A glutamate on a loop of the target offered both a charged side chain and an exposed stretch of backbone, beside a helical face rich in acidic residues and tyrosines. The target was a small ribosomal subunit protein uS10 domain-containing protein from a Thermoprotei archaeon, and the binder was a nanobody. All structures and binding outcomes here were predicted by computer, and none was measured.

Target sequence: MIVIRIQSTVYEDMYTLCSEIADMCKKLGINVKGPIYLPTKVLVLKYRRRKKLKVYRCKMFIECNESEFRRLLKTIEIPKTIRMEITVTRASHRESTH

Starting nanobody: QVQLVESGGGLVQAGGSLRLSCAASGSTSSINTMGWYRQAPGKQRDFLAVIRSSGSAYYADSVKGRFTISRDNAKNTAYLQMNSLKVEDTAVYYCAARHRFRLARKYWGQGTQVTVSS

In silico complex, binder last:
Amino acid sequence: MIVIRIQSTVYEDMYTLCSEIADMCKKLGINVKGPIYLPTKVLVLKYRRRKKLKVYRCKMFIECNESEFRRLLKTIEIPKTIRMEITVTRASHRESTH
Amino acid sequence: QVQLVESGGGLVQAGGSLRLSCAASGSTSSINTMGWYRQAPGKQRDFLAVIRSSGSAYYADSVKGRFTISRDNAKNTAYLQMNSLKVEDTAVYYCAARHRFRLARKYWGQGTQVTVSS
Repeated sequence: MIVIRIQSTVYEDMYTLCSEIADMCKKLGINVKGPIYLPTKVLVLKYRRRKKLKVYRCKMFIECNESEFRRLLKTIEIPKTIRMEITVTRASHRESTH
Repeated sequence: QVQLVESGGGLVQAGGSLRLSCAASGSTSSINTMGWYRQAPGKQRDFLAVIRSSGSAYYADSVKGRFTISRDNAKNTAYLQMNSLKVEDTAVYYCAARHRFRLARKYWGQGTQVTVSS
């Protein structure tokens, strides 16, 4: 399973990319949790006092491996404002303890 | 290739309402999202709203509660219902669409003028 974190200073870019990834996964039968829209980060620009920069964020949990996901990403021309972090996890579901 | 044509702009009094339309033609099956922007003279183009084919929408804070985006997928048309209009809403309003798999690229309409008088 992978967790992807997508952020941008342009909301539409983040929203559009998250939407497309979710749609692609649905068409391929890949289980997806999300998009989960995270609280907006507000950065105060040091040089320009009282100027604020909003960073819009999303995360998604995708039941595929990183190489499969990177192949999917190669089919998409991603907006330049996007920053994406991919985290690989070994657990795709909660371990049952007994 | 996608072509976008806006309509419904015009002159309206403050407090009034206006409904903009954006008809898409060409390779419309390739459209991921449709949205609305505006640009006042001497200012940068501002994001207003975006909508998926599912009907899921997002709004800029400046227009939330006053503007409503909607979409008719059968007609490949997006709408912007603008209520409680203010003089500061005066601008050229642009429709935009994004292609599936080419999300770095937007298709733009020619724009429609909206003028709000006091």

Numbering runs sequentially along each chain and follows no antibody scheme. That glutamate was Glu77, and the binder's CDR3 paired with it backbone to backbone. CDR2 lay against the target's Tyr11 and Tyr15, while the binder's framework residues Tyr37 and Phe47 met Glu12. Each mutant was made from the best design so far, the incumbent, and compared with it.

The F101G mutant was predicted to leave the nanobody better able to bind the target. In CDR3, Phe101 had rested against the target's Glu20 and Met24. Glycine gave up that packing, kept the backbone pairing with Glu77 and added a hydrogen bond from its own backbone to Glu20. Removing the ring may have let the loop settle closer to the helix. This mutant became the incumbent.

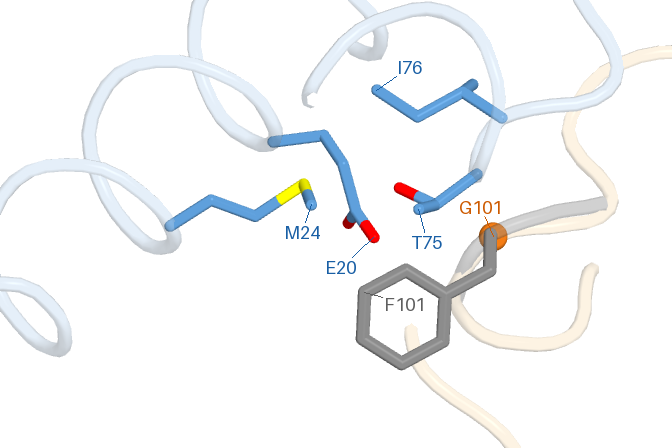
F101G near the target's Glu20, Met24, Thr75 and Ile76, with the old side chain in gray, the new one in orange and target residues in blue. The close-ups each come from a single predicted structure, whose polar contacts are dashed; the text follows the consensus of the predictions, so the two can differ.

L103Y was likely to be highly detrimental to binding, relative to the incumbent. Leu103, also in CDR3, had nestled among the target's Thr16, Leu17, Glu20, Ile76 and Pro79 while its backbone bonded to Glu77. The mutant could not be placed reliably, but a long, rigid ring plausibly did not fit this largely nonpolar hollow.

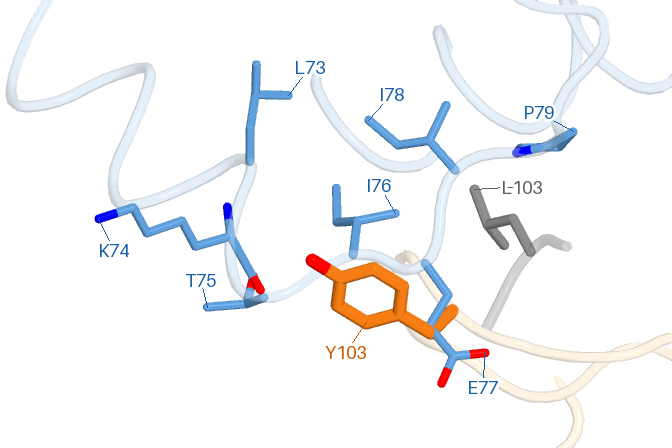
L103Y laid onto the earlier design's pose, beside the target's Leu73 through Pro79.

For L103R, the prediction was that binding deteriorated sharply. The leucine's seat between helix and loop gave way to an uncertain pose. Although the target's Glu20 was nearby, arginine would probably have had to bury its charge against Leu17, Ile76 and Pro79.

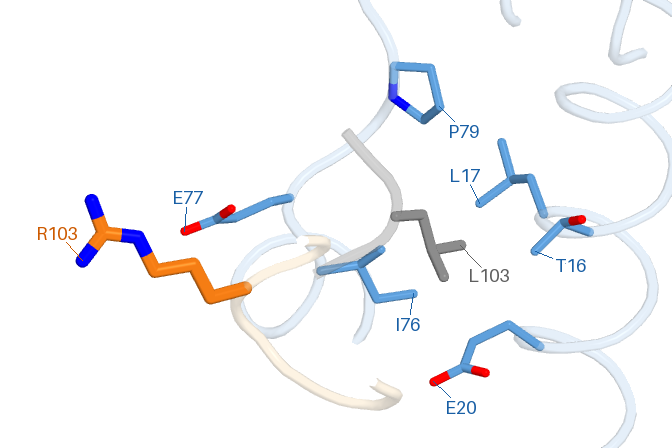
L103R laid onto the earlier design's pose, with the target's Thr16, Leu17, Glu20, Ile76 and Pro79.

The G101H mutant was expected to bind less avidly than the incumbent. Gly101 had made backbone bonds to the target's Glu20 and Glu77, whereas histidine yielded no trustworthy arrangement. Putting a ring back here may have hindered the loop's close approach.

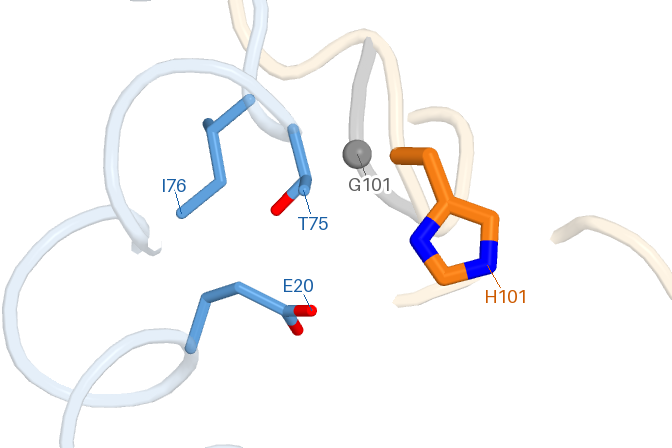
G101H beside the target's Glu20, Thr75 and Ile76.

The L103P mutant bound the target worse, probably, and its position on the target was unresolved. Proline has no backbone NH and restricts the shape of a loop, which could have disturbed the pairing with the target's Glu77. Its short ring would also have filled less of the hollow than leucine did.

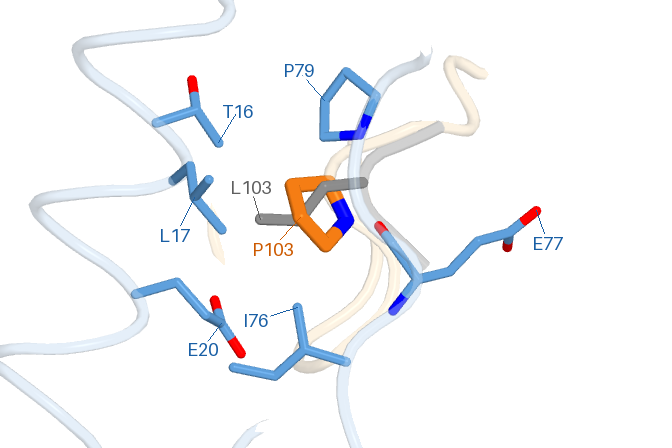
L103P among the target's Thr16, Leu17, Glu20, Ile76 and Pro79.

S56D gave a binder likely on par with the incumbent. Ser56 in CDR2 had hydrogen-bonded to the target's Tyr15, and aspartate maintained a link through its backbone. The binder's Arg52 gained a hydrogen bond to Ser19, and its Arg98 touched Thr16. The position seemed tolerant of a small polar substitute, but the edit was not kept.

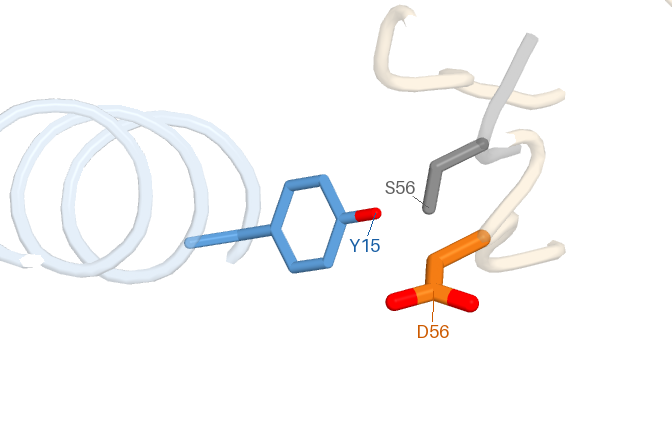
S56D next to the target's Tyr15.

The R105Y mutant was predicted to be far less able to bind. Arg105 in CDR3 had formed a salt bridge with the target's Glu77, and with tyrosine no dependable pose emerged. Losing a positive charge near this acidic surface may have contributed, as may a change in the loop's shape.

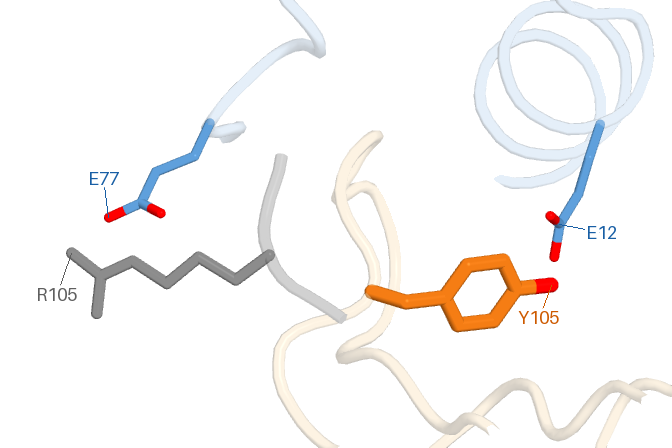
R105Y laid onto the earlier design's pose, with the target's Glu12 and Glu77.

L103M was likely detrimental to binding. Methionine is hydrophobic and close to leucine in size, yet its placement was uncertain where leucine had lodged against the target's Leu17, Ile76 and Pro79. This suggested that the hollow favored a compact, branched shape as well as a nonpolar surface.

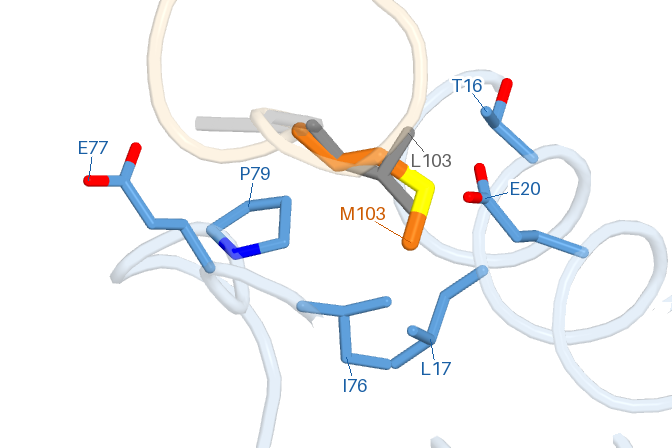
L103M among the target's Thr16, Leu17, Glu20, Ile76 and Pro79.

With V50H, predicted binding deteriorated. Val50 in CDR2 had touched both Glu12 and Tyr15 of the target, and histidine retained only Tyr15. A larger, polar ring perhaps sat less comfortably against the helix than the small aliphatic side chain had.

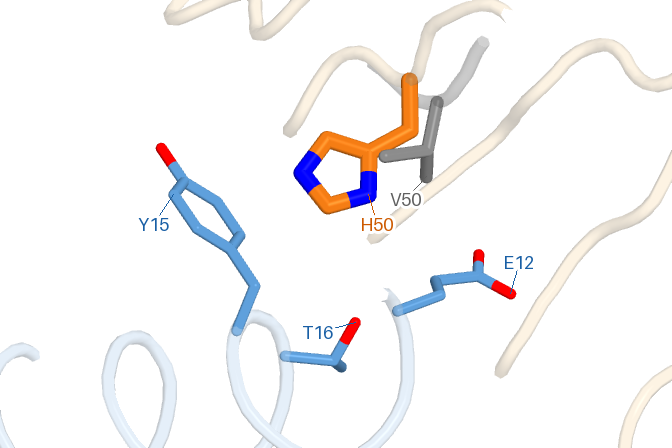
V50H facing the target's Glu12, Tyr15 and Thr16.

The R52L mutant was expected to bind more avidly than the incumbent. Arg52 in CDR2 had lain across the target's Tyr15 and Ser19 and formed a salt bridge with Asp23. Leucine preserved the packing without the bridge. Elsewhere, the binder's Thr33 met Thr16, Arg98 packed against Asp13 and Arg102 gained a salt bridge to Glu77, although Ser56 lost its bond to Tyr15. A compact hydrophobic group may have suited the tyrosine better, with the exposed ion pair worth little. The edit was carried forward alongside F101G.

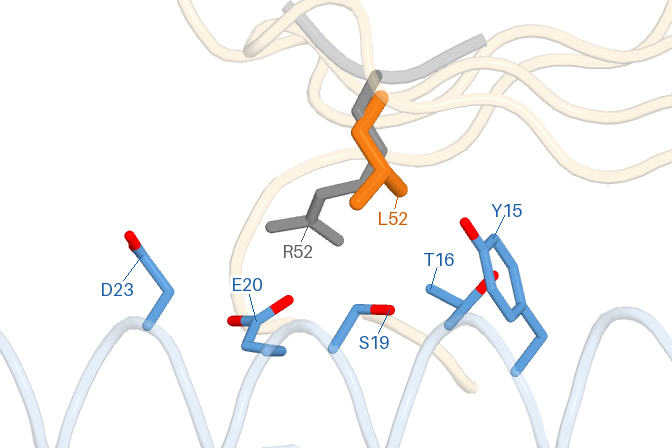
R52L with the target's Tyr15, Ser19, Glu20 and Asp23.

The R100K mutant bound about equally well, probably. In the incumbent, Arg100 of CDR3 only grazed the target's Glu20, and lysine ended up near the similarly charged Lys27. Neither side chain appeared to provide much grip, and arginine stayed.

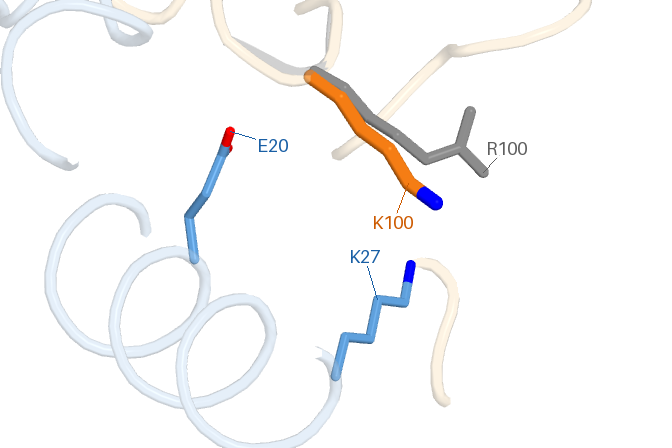
R100K near the target's Glu20 and Lys27.

G101W gave what was likely a much poorer binder than the incumbent. Tryptophan kept the backbone pairing with the target's Glu77 but lost glycine's bond to Glu20. The binder's Arg102 let go of Glu77 and Arg98 stopped packing on Asp13, while Arg100 found a salt bridge to Asp23. The bulky indole seemed to have shifted CDR3 at a cost the new bridge did not repay.

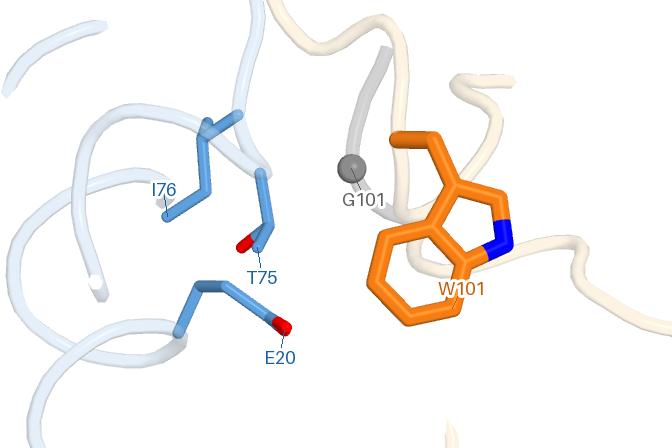
G101W beside the target's Glu20, Thr75 and Ile76.

The R98N mutant was predicted to be just as able to bind as the incumbent. Arg98 in CDR3 had packed against the target's Asp13 and formed a salt bridge with it, whereas the shorter, neutral asparagine made no lasting contact. The binder also lost Thr33's contact with Thr16, Val50's with Glu12 and Arg105's bridge to Glu77. The contacts did not explain why so much loss cost so little. The edit was not adopted.

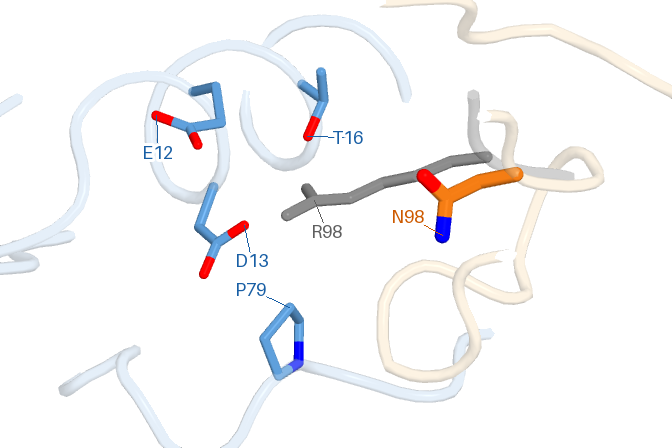
R98N with the target's Glu12, Asp13, Thr16 and Pro79.

N32I was likely neutral for binding. Asn32 in CDR1 had hydrogen-bonded to the target's Glu20, and isoleucine leaned on that residue instead. The binder's Arg100 gained salt bridges to Glu20 and Asp23, while Tyr37 and Arg98 lost packing against Glu12 and Asp13, respectively. Gains and losses may have cancelled, and the incumbent stood.

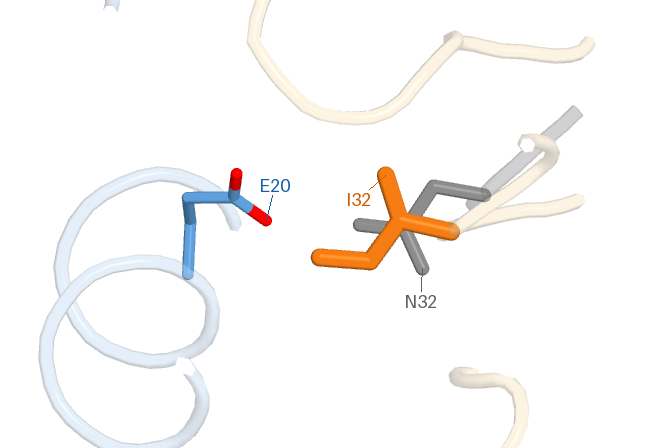
N32I next to the target's Glu20.

For G101F, which restored the original residue with Leu52 now present, the forecast was that binding deteriorated. Phenylalanine held the backbone pairing with the target's Glu77 but forfeited the bond to Glu20, even as the binder's Arg100 bridged to that glutamate. Glycine had thus been preferred over phenylalanine in both backgrounds, consistent with a need for room or flexibility here.

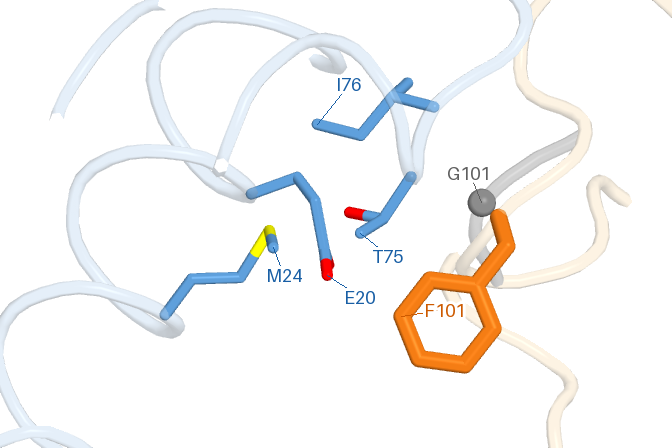
G101F near the target's Glu20, Met24, Thr75 and Ile76.

The L103A mutant was expected to bind far less avidly than the incumbent, and it had no well-defined pose. A methyl group could hardly have spanned the space that leucine filled between the target's Leu17, Ile76 and Pro79. Leaving the hollow empty appeared to be as harmful as crowding it.

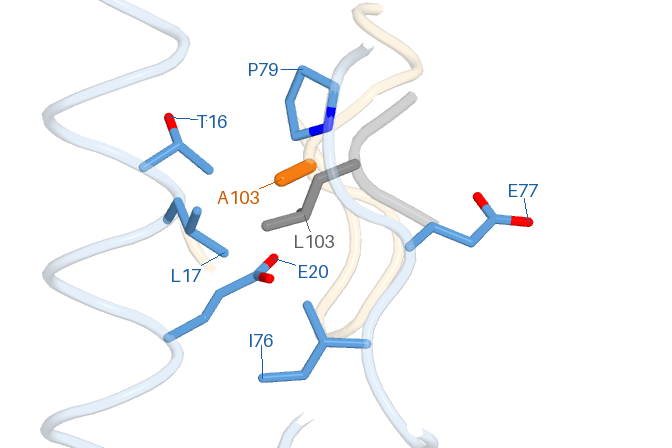
L103A among the target's Thr16, Leu17, Glu20, Ile76 and Pro79.

The R105M mutant bound much worse, probably. Methionine offered much of arginine's length but no charge for the target's Glu77, and, as with tyrosine, the complex could not be modelled with confidence. That salt bridge had vanished in R98N without a predicted penalty, however, so Arg105 may also have mattered for overall charge or loop shape.

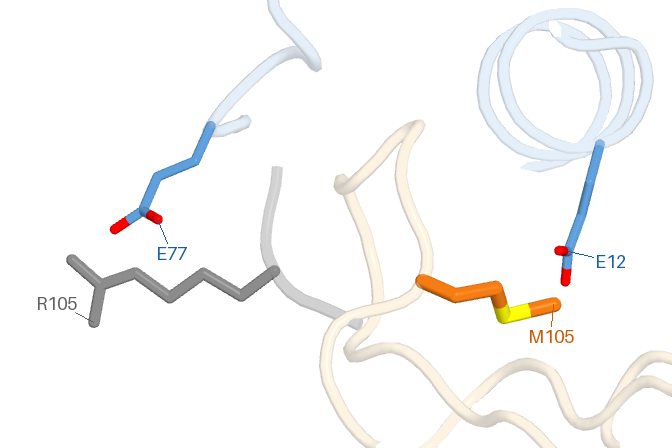
R105M laid onto the earlier design's pose, with the target's Glu12 and Glu77.

L103R, tried again with Leu52 in place, gave what was likely a far poorer binder than the incumbent. Once more no reliable pose replaced the leucine's fit against the target's helix and loop. The change in CDR2 had apparently done nothing to make this hollow hospitable to a long, charged side chain.

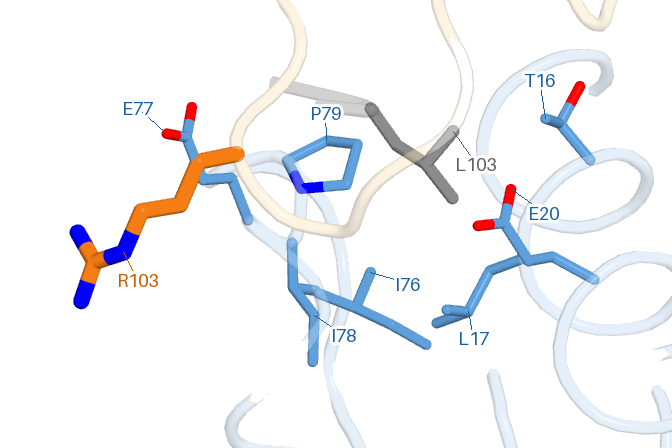
L103R laid onto the earlier design's pose, with the target's Thr16, Leu17, Glu20 and Ile76 through Pro79.

The Y58V mutant was predicted to be far better able to bind the target. Tyr58 in CDR2 had packed against the target's Tyr11 and Tyr15 and hydrogen-bonded to Tyr11. Valine touched both rings without the hydrogen bond, and the binder also lost Arg98's packing on Asp13 and Arg105's bridge to Glu77. A smaller side chain may have fitted the tyrosines more easily, though the contacts alone did not account for so large a gain. The edit was kept.

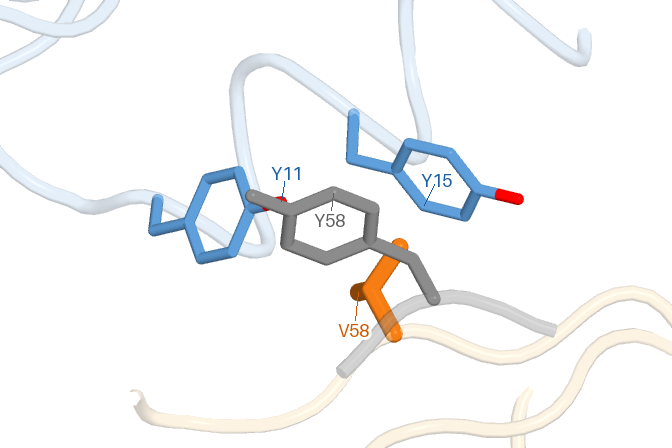
Y58V against the target's Tyr11 and Tyr15.

The best design overall was therefore F101G+R52L+Y58V. It had a confidently modelled interface and was predicted to bind far better than the starting nanobody.

Final nanobody: QVQLVESGGGLVQAGGSLRLSCAASGSTSSINTMGWYRQAPGKQRDFLAVILSSGSAVYADSVKGRFTISRDNAKNTAYLQMNSLKVEDTAVYYCAARHRGRLARKYWGQGTQVTVSS

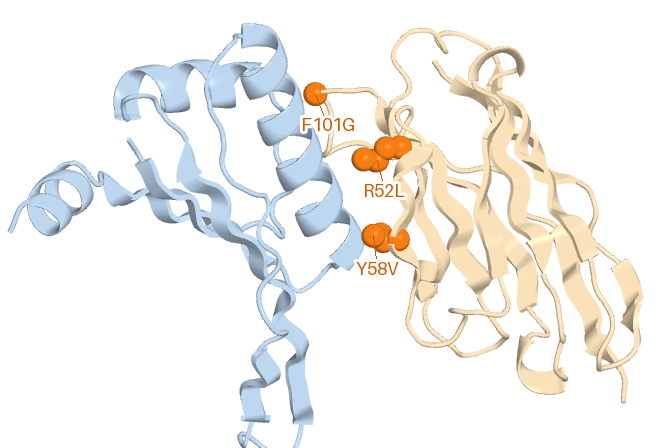
The final complex, with the target in pale blue, the binder in pale orange and side chains that differ from the start as orange spheres.

For this target, the predictions favored a CDR3 that paired its backbone with Glu77 through binder positions 101, 103 and 104. Position 103 needed leucine to fill the hollow lined by the target's Thr16, Leu17, Glu20, Ile76 and Pro79, as smaller, aromatic, charged and unbranched replacements all fared worse. Position 101 did best as glycine, whose backbone also reached Glu20, and rings were disfavored there. Arginine was preferred at 105 over the uncharged residues tried, although its salt bridge was absent from the final model.

Around the target's Tyr11 and Tyr15, the predictions favored compact aliphatic side chains in CDR2: leucine at 52, valine at 58 and valine over histidine at 50. The binder's Tyr37, Phe47 and Lys106 continued to engage Glu12 but were never varied, while positions 32, 56, 98 and 100 each tolerated the one substitution tried. Additional salt bridges were no guarantee of better predicted binding, and the favored edits all replaced a large side chain with a smaller one while leaving Leu103 in place.